Mutations in an antibody Fv modelled against a Streptomyces nodosus zinc finger protein

The target is a treble clef zinc finger domain-containing protein from Streptomyces nodosus, possibly a single domain of it.

Target sequence (residues unprefixed below): MCGRTRSGNSRATPKPGRSLADLFPHVAAIWHPTLNGEVTPADVNPGSNKDRWWLCPRCRRAFLSTPHNRKRAALLCRSCSLS

Starting Fv (heavy chain H:, light chain L:, each numbered sequentially): VH: QVQLQQSGPELVRPGASVKISCKASGYTFTYLNMNWVKQRPGQGLEWIGWIYPAIDFTKYNEKFKGKATLTVDKSSSTAFMQLSSLTSEDSAVYFCATLGYPRRHYWGQGTTVTVSS VL: DIVMTQAAFSNPVTLGTSASISCRSSKSVVHSDGQTLLYWYLQRPGQSPQLLIYRASNRYSGVPDRFSGSGSGTDFALRISRVEAEDVGVYYCGQNLDESFTFGTGTKLELK

The two are predicted to dock like this:
Amino acid sequence: MCGRTRSGNSRATPKPGRSLADLFPHVAAIWHPTLNGEVTPADVNPGSNKDRWWLCPRCRRAFLSTPHNRKRAALLCRSCSLS
Amino acid sequence: QVQLQQSGPELVRPGASVKISCKASGYTFTYLNMNWVKQRPGQGLEWIGWIYPAIDFTKYNEKFKGKATLTVDKSSSTAFMQLSSLTSEDSAVYFCATLGYPRRHYWGQGTTVTVSS
Amino acid sequence: DIVMTQAAFSNPVTLGTSASISCRSSKSVVHSDGQTLLYWYLQRPGQSPQLLIYRASNRYSGVPDRFSGSGSGTDFALRISRVEAEDVGVYYCGQNLDESFTFGTGTKLELK
Repeated sequence: MCGRTRSGNSRATPKPGRSLADLFPHVAAIWHPTLNGEVTPADVNPGSNKDRWWLCPRCRRAFLSTPHNRKRAALLCRSCSLS
Repeated sequence: QVQLQQSGPELVRPGASVKISCKASGYTFTYLNMNWVKQRPGQGLEWIGWIYPAIDFTKYNEKFKGKATLTVDKSSSTAFMQLSSLTSEDSAVYFCATLGYPRRHYWGQGTTVTVSS
Repeated sequence: DIVMTQAAFSNPVTLGTSASISCRSSKSVVHSDGQTLLYWYLQRPGQSPQLLIYRASNRYSGVPDRFSGSGSGTDFALRISRVEAEDVGVYYCGQNLDESFTFGTGTKLELK
């Protein structure tokens, strides 16, 4: 019998020590403080593909991206990264 | 539980500066912005600005640029607001608050600043 | 800037009856992701404000079901059914669409 564990959708809540805030603190620091509702970097997995709001530290512009993409990208928004 | 504990009342003279504090406990200070709100006697609420502790980013109501300066000390989970060049118009109760976070909605008890000539 | 406007006073109400408080914004407070970034607060005399309603119509934890929020775009209302004496105070709407937070001018609820 193939022993599949329940592995459907990714977990909404990260395990202790495994959140975006725990593993990628400098990415977590650009999390937008007002546009993500009550969700904080401690509440999300770094591999999440759910769109979230981020705050560009240079131009202060809010922009959409996923935690997955942000951990792999520059911390600035696209416009500021190209400058 | 969660608490926003503000510093005590201030009696100050015109032209001076004052710095009031808001110590947070019971939640993760770094990733929630801290707002400051002014209320003159018998008047409504005025938003002064917020500071996002993670990167020291501030946003100010234009009315308060040059008047208020917001800072944080992450190691003590404490937010500060300095008011400069005080006049009688600055006499008010000042609140710190986490605004826009329904599950993490907290208000300090208020700090009364009295500017007397 | 987004201006939030409220009447200074509600019509006086009798205990046990309904009250309605209006709030109008100078432009839409609906974010591009569809969320309506409108909040209602009550400030009782001598107290800090307390959150009643978030995102136009959601009751904050512990808020009685006699409080309800409605509206969209630029026009919002807070309804209080079966008004009680403890509901006396000033009601503020607030918004944070542009990453600022703007309070309405406040509406004082009065009893007859």

All structures and outcomes here are predictions from a structural model, plausible but untested by experiment.

Round 1 combines H:Y52F in CDR-H2 with H:P102T in CDR-H3, and computed binding goes down sharply. In the starting design, the first parent, H:Tyr52 hydrogen-bonds to the backbone of target Trp31 and rests against Pro33, while H:Pro102 contacts Glu38. The variant cannot be placed reliably on the target. Phenylalanine lacks the hydroxyl and threonine loosens a loop that proline restrains, so either could be responsible.

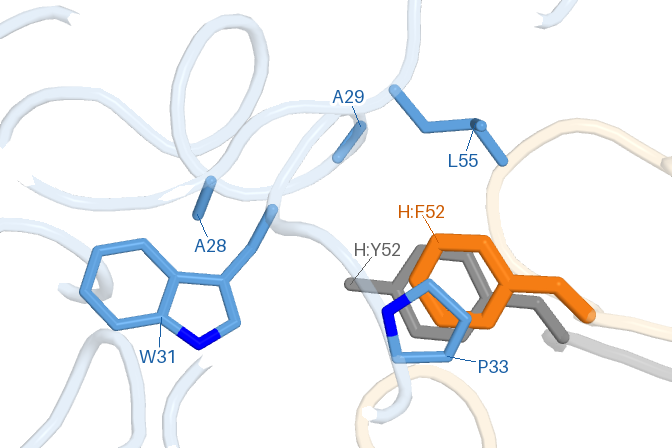
H:Y52F near target Trp31 and Pro33, with the old side chain in gray, the new one in orange and target residues in blue. In every panel, a dashed line is a polar contact in that particular model; the discussion ignores those that don't recur across predictions.

Round 2 makes L:E99F in CDR-L3, and the predicted effect is negative. The parent's L:Glu99 lies against target His32, whereas the variant has no dependable binding geometry. A flexible, polar carboxylate probably suits this histidine better than a bulky, nonpolar ring does.

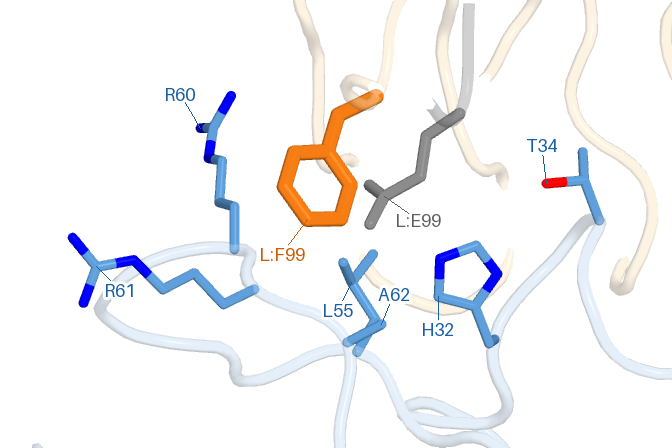
L:E99F with target His32, Thr34 and Leu55.

Round 3 pairs H:Y31K in CDR-H1 with L:E99G, giving a much poorer predicted binder. H:Tyr31 covers a nonpolar patch formed by target Ala21, Ala28 and Pro41. Lysine would bring a charge to that patch, and glycine removes the side chain that meets His32. The modelled complex is too uncertain to show new contacts, and the two effects cannot be separated.

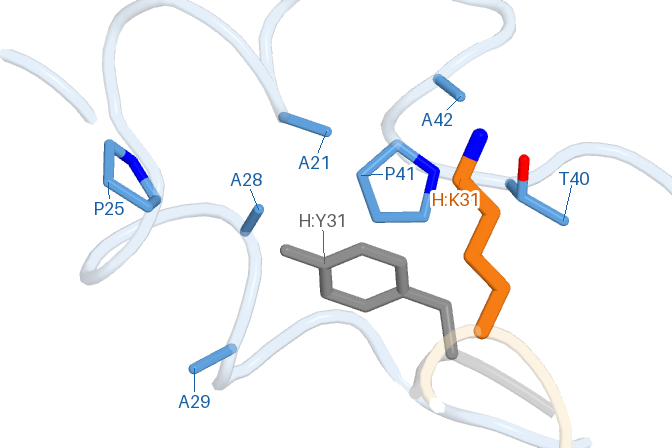
H:Y31K laid onto the parent's pose, with target Ala21, Ala28 and Pro41.

Round 4 introduces H:I55F in CDR-H2, and computed binding falls steeply. H:Ile55 sits against target Ala29 in the parent, and the variant finds no well-defined position. The larger, flat ring may not fit a space that accommodates a compact branched side chain.

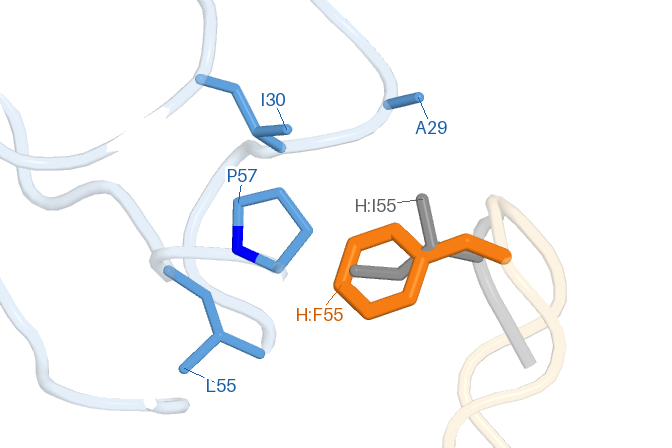
H:I55F with target Ala29, Ile30 and Leu55.

Round 5 makes L:L37F in CDR-L1, and computed binding goes up. L:Leu37 has no consistent contact with the target, but phenylalanine reaches Leu35 in a target loop. H:Pro102 also gains contact with Gly37, while H:Tyr101 loses its hydrogen bond to the Pro33 backbone. The added nonpolar contact appears to outweigh that loss, and the variant becomes the parent.

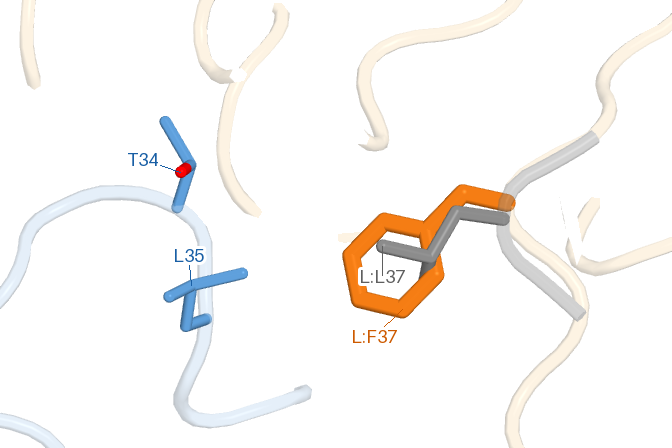
L:L37F with target Thr34 and Leu35.

With H:N33V in CDR-H1 and H:Y101L in CDR-H3, the predicted effect in round 6 is strongly negative. Valine keeps the asparagine's contact with target Pro33 and adds Thr34, which H:Trp50 also reaches. However, H:Tyr101 lies against Glu38 and Thr40, and leucine only grazes Gly37 and Glu38. H:Tyr52 loses contact with Trp31, H:Pro102 leaves Gly37, and a salt bridge from H:Arg103 to Glu38 breaks. Leucine may be too short and nonpolar for this loop, although the valine could share the blame.

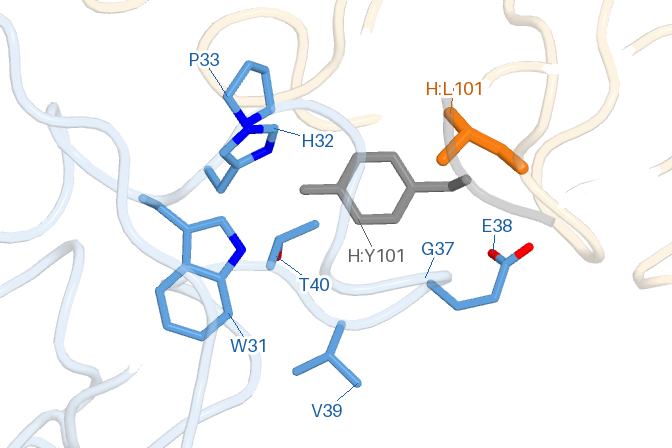
H:Y101L with target Gly37, Glu38 and Thr40.

Round 7 combines H:Y31F with H:Y101K and yields a better predicted binder. H:Phe31 retains the tyrosine's contacts with target Ala21, Ala28 and Pro41 and adds Pro25 and Ala29, consistent with a ring settling further onto a nonpolar surface once its hydroxyl is gone. H:Lys101 preserves the contacts with Glu38 and Thr40 and hydrogen-bonds to the backbone of Pro33 and Gly37, where carbonyl oxygens are natural partners for its amino group.

Nearby, H:Tyr52 leaves Trp31 and bonds to the Ala28 backbone instead, H:Trp50 gains contact with Pro33 and Thr34, and H:Pro102 loses Gly37. Neither mutation can be credited alone, and both pass into the new parent.

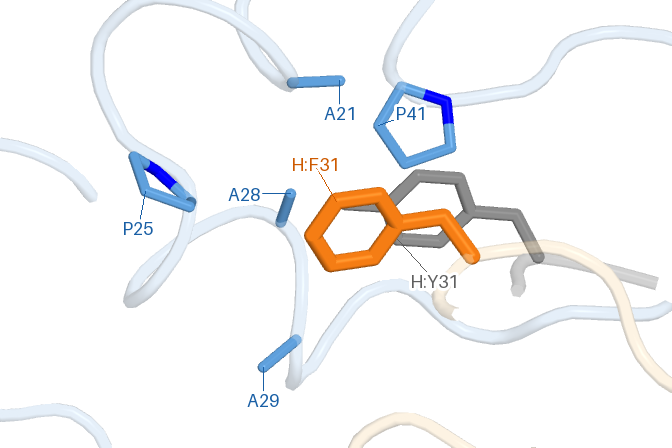
H:Y31F with target Ala21, Pro25, Ala28, Ala29 and Pro41.

In round 8, L:D98G in CDR-L3 has a positive predicted effect. L:Asp98 only brushes target Thr34 and Leu35, whereas glycine forms a hydrogen bond to Thr34 through its own backbone. H:Trp50 also comes into contact with His32. Removing a side chain that contributes little probably lets the main chain approach more closely or turn more favorably. The mutation is kept.

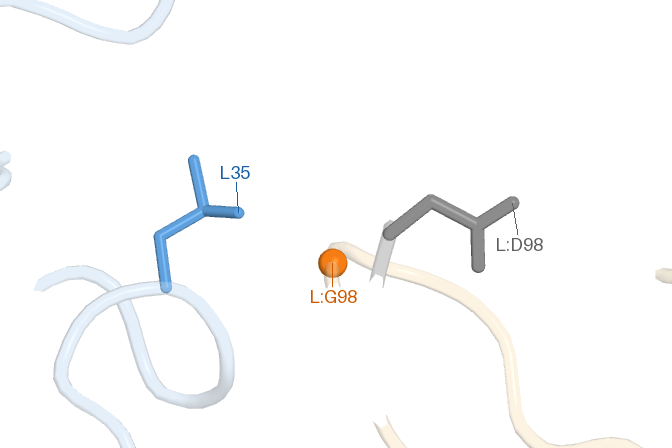
L:D98G with target Leu35.

Round 9 changes two CDR-H2 residues, H:Y52H and H:A54G, and computed binding drops greatly. In the parent, H:Tyr52 bridges the target Ala28 backbone and Pro33, and H:Ala54 touches Ala29. The model gives no trustworthy arrangement for the variant. Histidine may be too short to reproduce the hydrogen bond, and glycine gives up a methyl contact, but their shares are unknown.

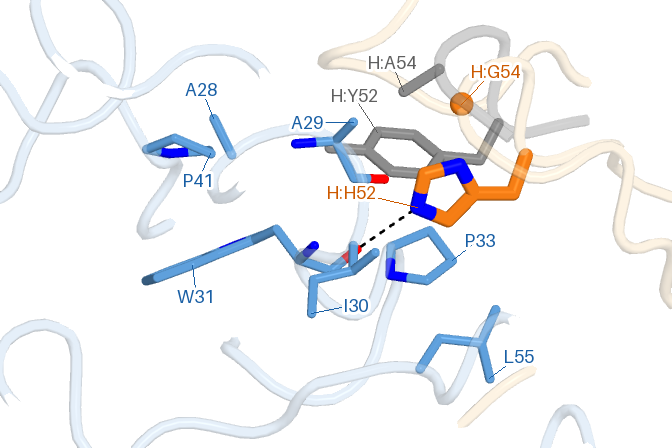
H:Y52H and H:A54G with target Ala28, Ala29 and Pro33.

Round 10 brings in H:F31M and H:Y52M, and the result is a far poorer predicted binder. H:Met31 abandons most of the patch covered by phenylalanine and only skims target Thr40, Pro41 and Ala42. H:Met52 contacts Ile30, Pro33 and Leu55 but lacks the hydrogen bond to Ala28, and H:Trp50 loses His32. Flexible methionines apparently cannot replace both rings, although neither substitution is tested alone.

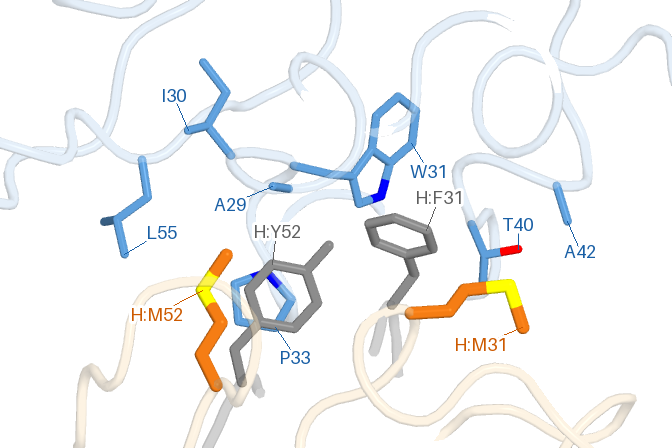
H:Y52M and H:F31M with target Ile30, Pro33, Thr40, Ala42 and Leu55.

Round 11 makes H:F57Y in CDR-H2, and computed binding is essentially unchanged. Both rings lie against Leu55 and Arg60 on the target's strands, and the added hydroxyl finds no new partner. The parent keeps its phenylalanine.

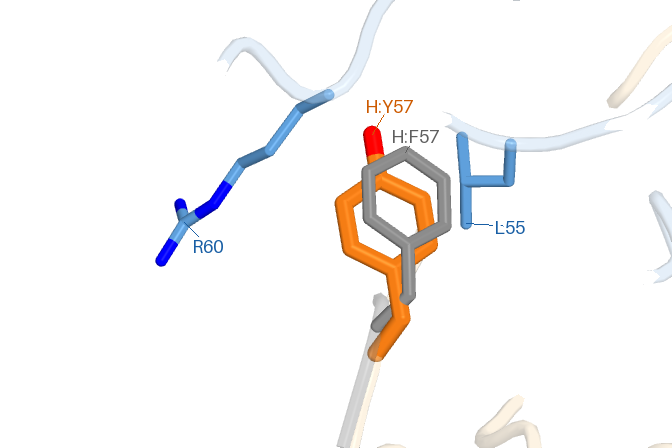
H:F57Y with target Leu55 and Arg60.

Round 12 introduces L:R55Y in CDR-L2, with a large negative predicted effect. L:Arg55 lies against target Glu38 and forms a salt bridge with it, whereas neutral tyrosine makes only a glancing contact with Gly37. The Fv shifts, taking H:Phe31 off Pro25 and Ala29 and H:Trp50 off His32. New hydrogen bonds from H:Tyr52 to the Trp31 backbone and from H:Lys101 to the Val39 backbone do not compensate, nor does H:Pro102 reaching Gly37. The charge pair seems to help position the whole interface.

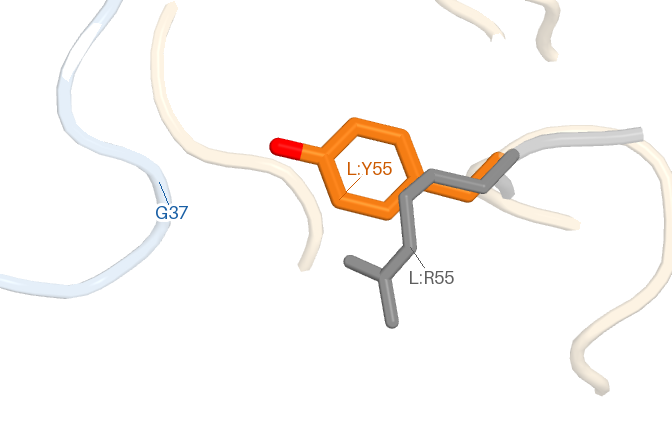
L:R55Y near target Gly37, with the parent laid onto the variant's pose.

Round 13 makes H:P102N, and computed binding goes down substantially. Asparagine keeps the proline's contact with target Glu38 and adds a hydrogen bond to it through its own backbone. However, the neighboring H:Lys101 trades its bond to the Pro33 backbone for one to Thr34 and settles against Gly37. H:Tyr52 bonds to the Trp31 backbone again, and H:Phe31 loses Pro25 and Ala29. Proline may hold CDR-H3 in a shape worth more than the extra hydrogen bond, which would also fit the threonine result in round 1.

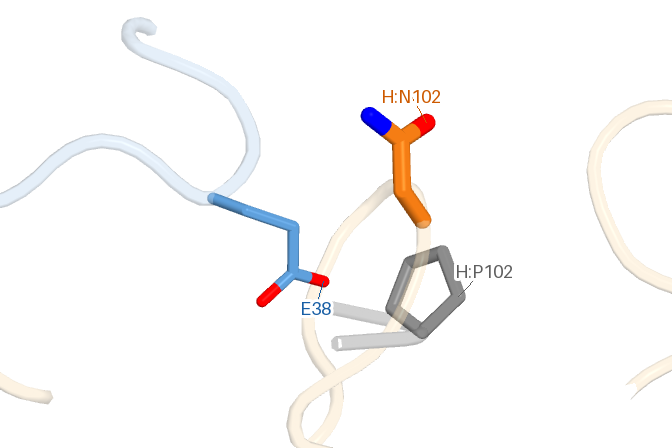
H:P102N near target Glu38, with the parent laid onto the variant's pose.

H:K101Q, in round 14, makes the Fv a much poorer predicted binder. Glutamine retains the hydrogen bond to the target Gly37 backbone and the contact with Glu38, but loses the lysine's bond to Pro33 and its contact with Thr40. H:Trp50, H:Ile55 and L:Phe37 separate from His32, Leu55 and Gly37, respectively. Contacts appear elsewhere, with H:Phe57 at Pro57, L:His31 at Trp53 and the H:Thr58 backbone bonding to Arg60, but do not rescue the variant. Glutamine, like leucine in round 6, probably lacks the reach of tyrosine or lysine, and it also gives up the positive charge.

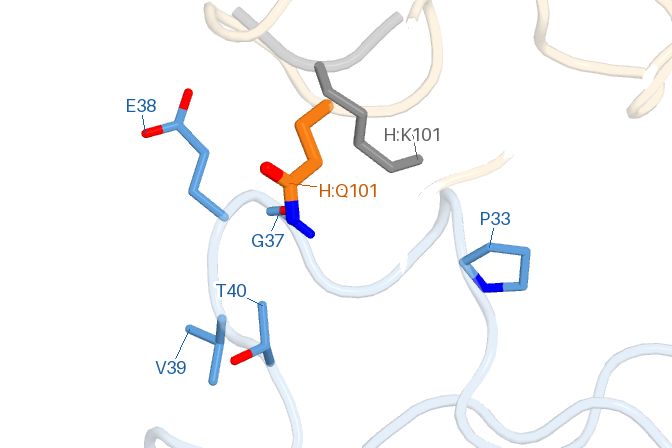
H:K101Q near target Pro33, Gly37, Glu38 and Thr40, with the parent laid onto the variant's pose.

Round 15 makes H:F57L, and computed binding falls markedly. Where phenylalanine rests on target Leu55 and Arg60, leucine is only in marginal contact with these residues and Pro33. H:Asn33 also loses Pro33, H:Trp50 loses His32 and H:Ile55 loses Ala29. Since tyrosine is tolerated here, the position appears to need a broad aromatic face, and hydrophobicity alone is not enough.

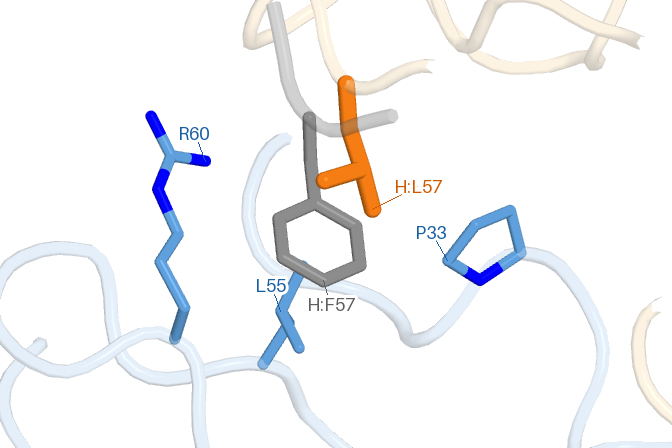
H:F57L with target Pro33, Leu55 and Arg60.

Round 16 makes the framework mutation L:Y54H, and the predicted effect is neutral. Tyrosine and histidine both make only faint contact with target Glu38, so there is probably little to gain or lose. The parent is retained.

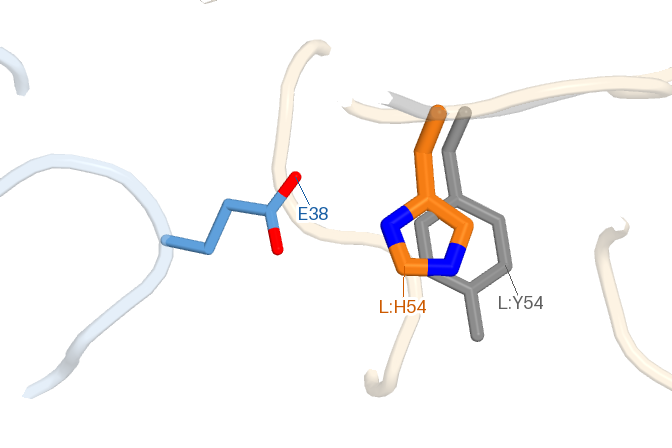
L:Y54H with target Glu38.

The best design is the round 8 variant, which carries H:Y31F, H:Y101K, L:L37F and L:D98G. It is a far better predicted binder than the starting Fv, and its interface is modelled with confidence.

Final Fv: VH: QVQLQQSGPELVRPGASVKISCKASGYTFTFLNMNWVKQRPGQGLEWIGWIYPAIDFTKYNEKFKGKATLTVDKSSSTAFMQLSSLTSEDSAVYFCATLGKPRRHYWGQGTTVTVSS VL: DIVMTQAAFSNPVTLGTSASISCRSSKSVVHSDGQTFLYWYLQRPGQSPQLLIYRASNRYSGVPDRFSGSGSGTDFALRISRVEAEDVGVYYCGQNLGESFTFGTGTKLELK

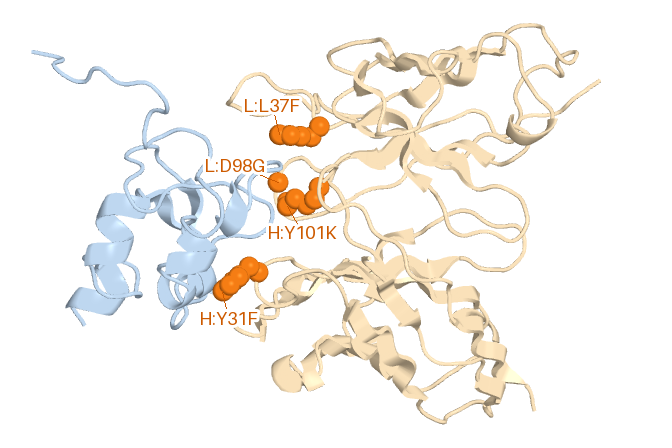
The final complex, with the target in pale blue, the Fv in pale orange and side chains that differ from the start as orange spheres.

The predictions favor a binder that covers the target's nonpolar surfaces with rings. H:Phe31 spans Ala21, Pro25, Ala28, Ala29 and Pro41, and either phenylalanine or tyrosine serves at H:57, against Leu55 and Arg60. H:Trp50 and H:Tyr52 meet Pro33, with the tyrosine also bonding to the Ala28 backbone, while the compact H:Ala54 and H:Ile55 fit against Ala29.

Along the target loop from His32 to Thr40, the predictions favor well-placed polar groups. The long donor H:Lys101 reaches the Pro33 and Gly37 backbone, next to a rigid H:Pro102. The L:Gly98 backbone bonds to Thr34, and L:Glu99 bonds to His32. Glu38 receives a salt bridge from L:Arg55, a hydrogen bond from L:Tyr39 and cover from the L:Phe37 ring, and H:Arg103 pairs with nearby Asp43.

The predictions argue against phenylalanine at H:55 or L:99, leucine at H:57, a shorter neutral residue at H:101, and the loss of H:Pro102 or L:Arg55. Replacing the ring at H:31 or the tyrosine at H:52 also looks unfavorable, although that evidence comes only from paired mutations.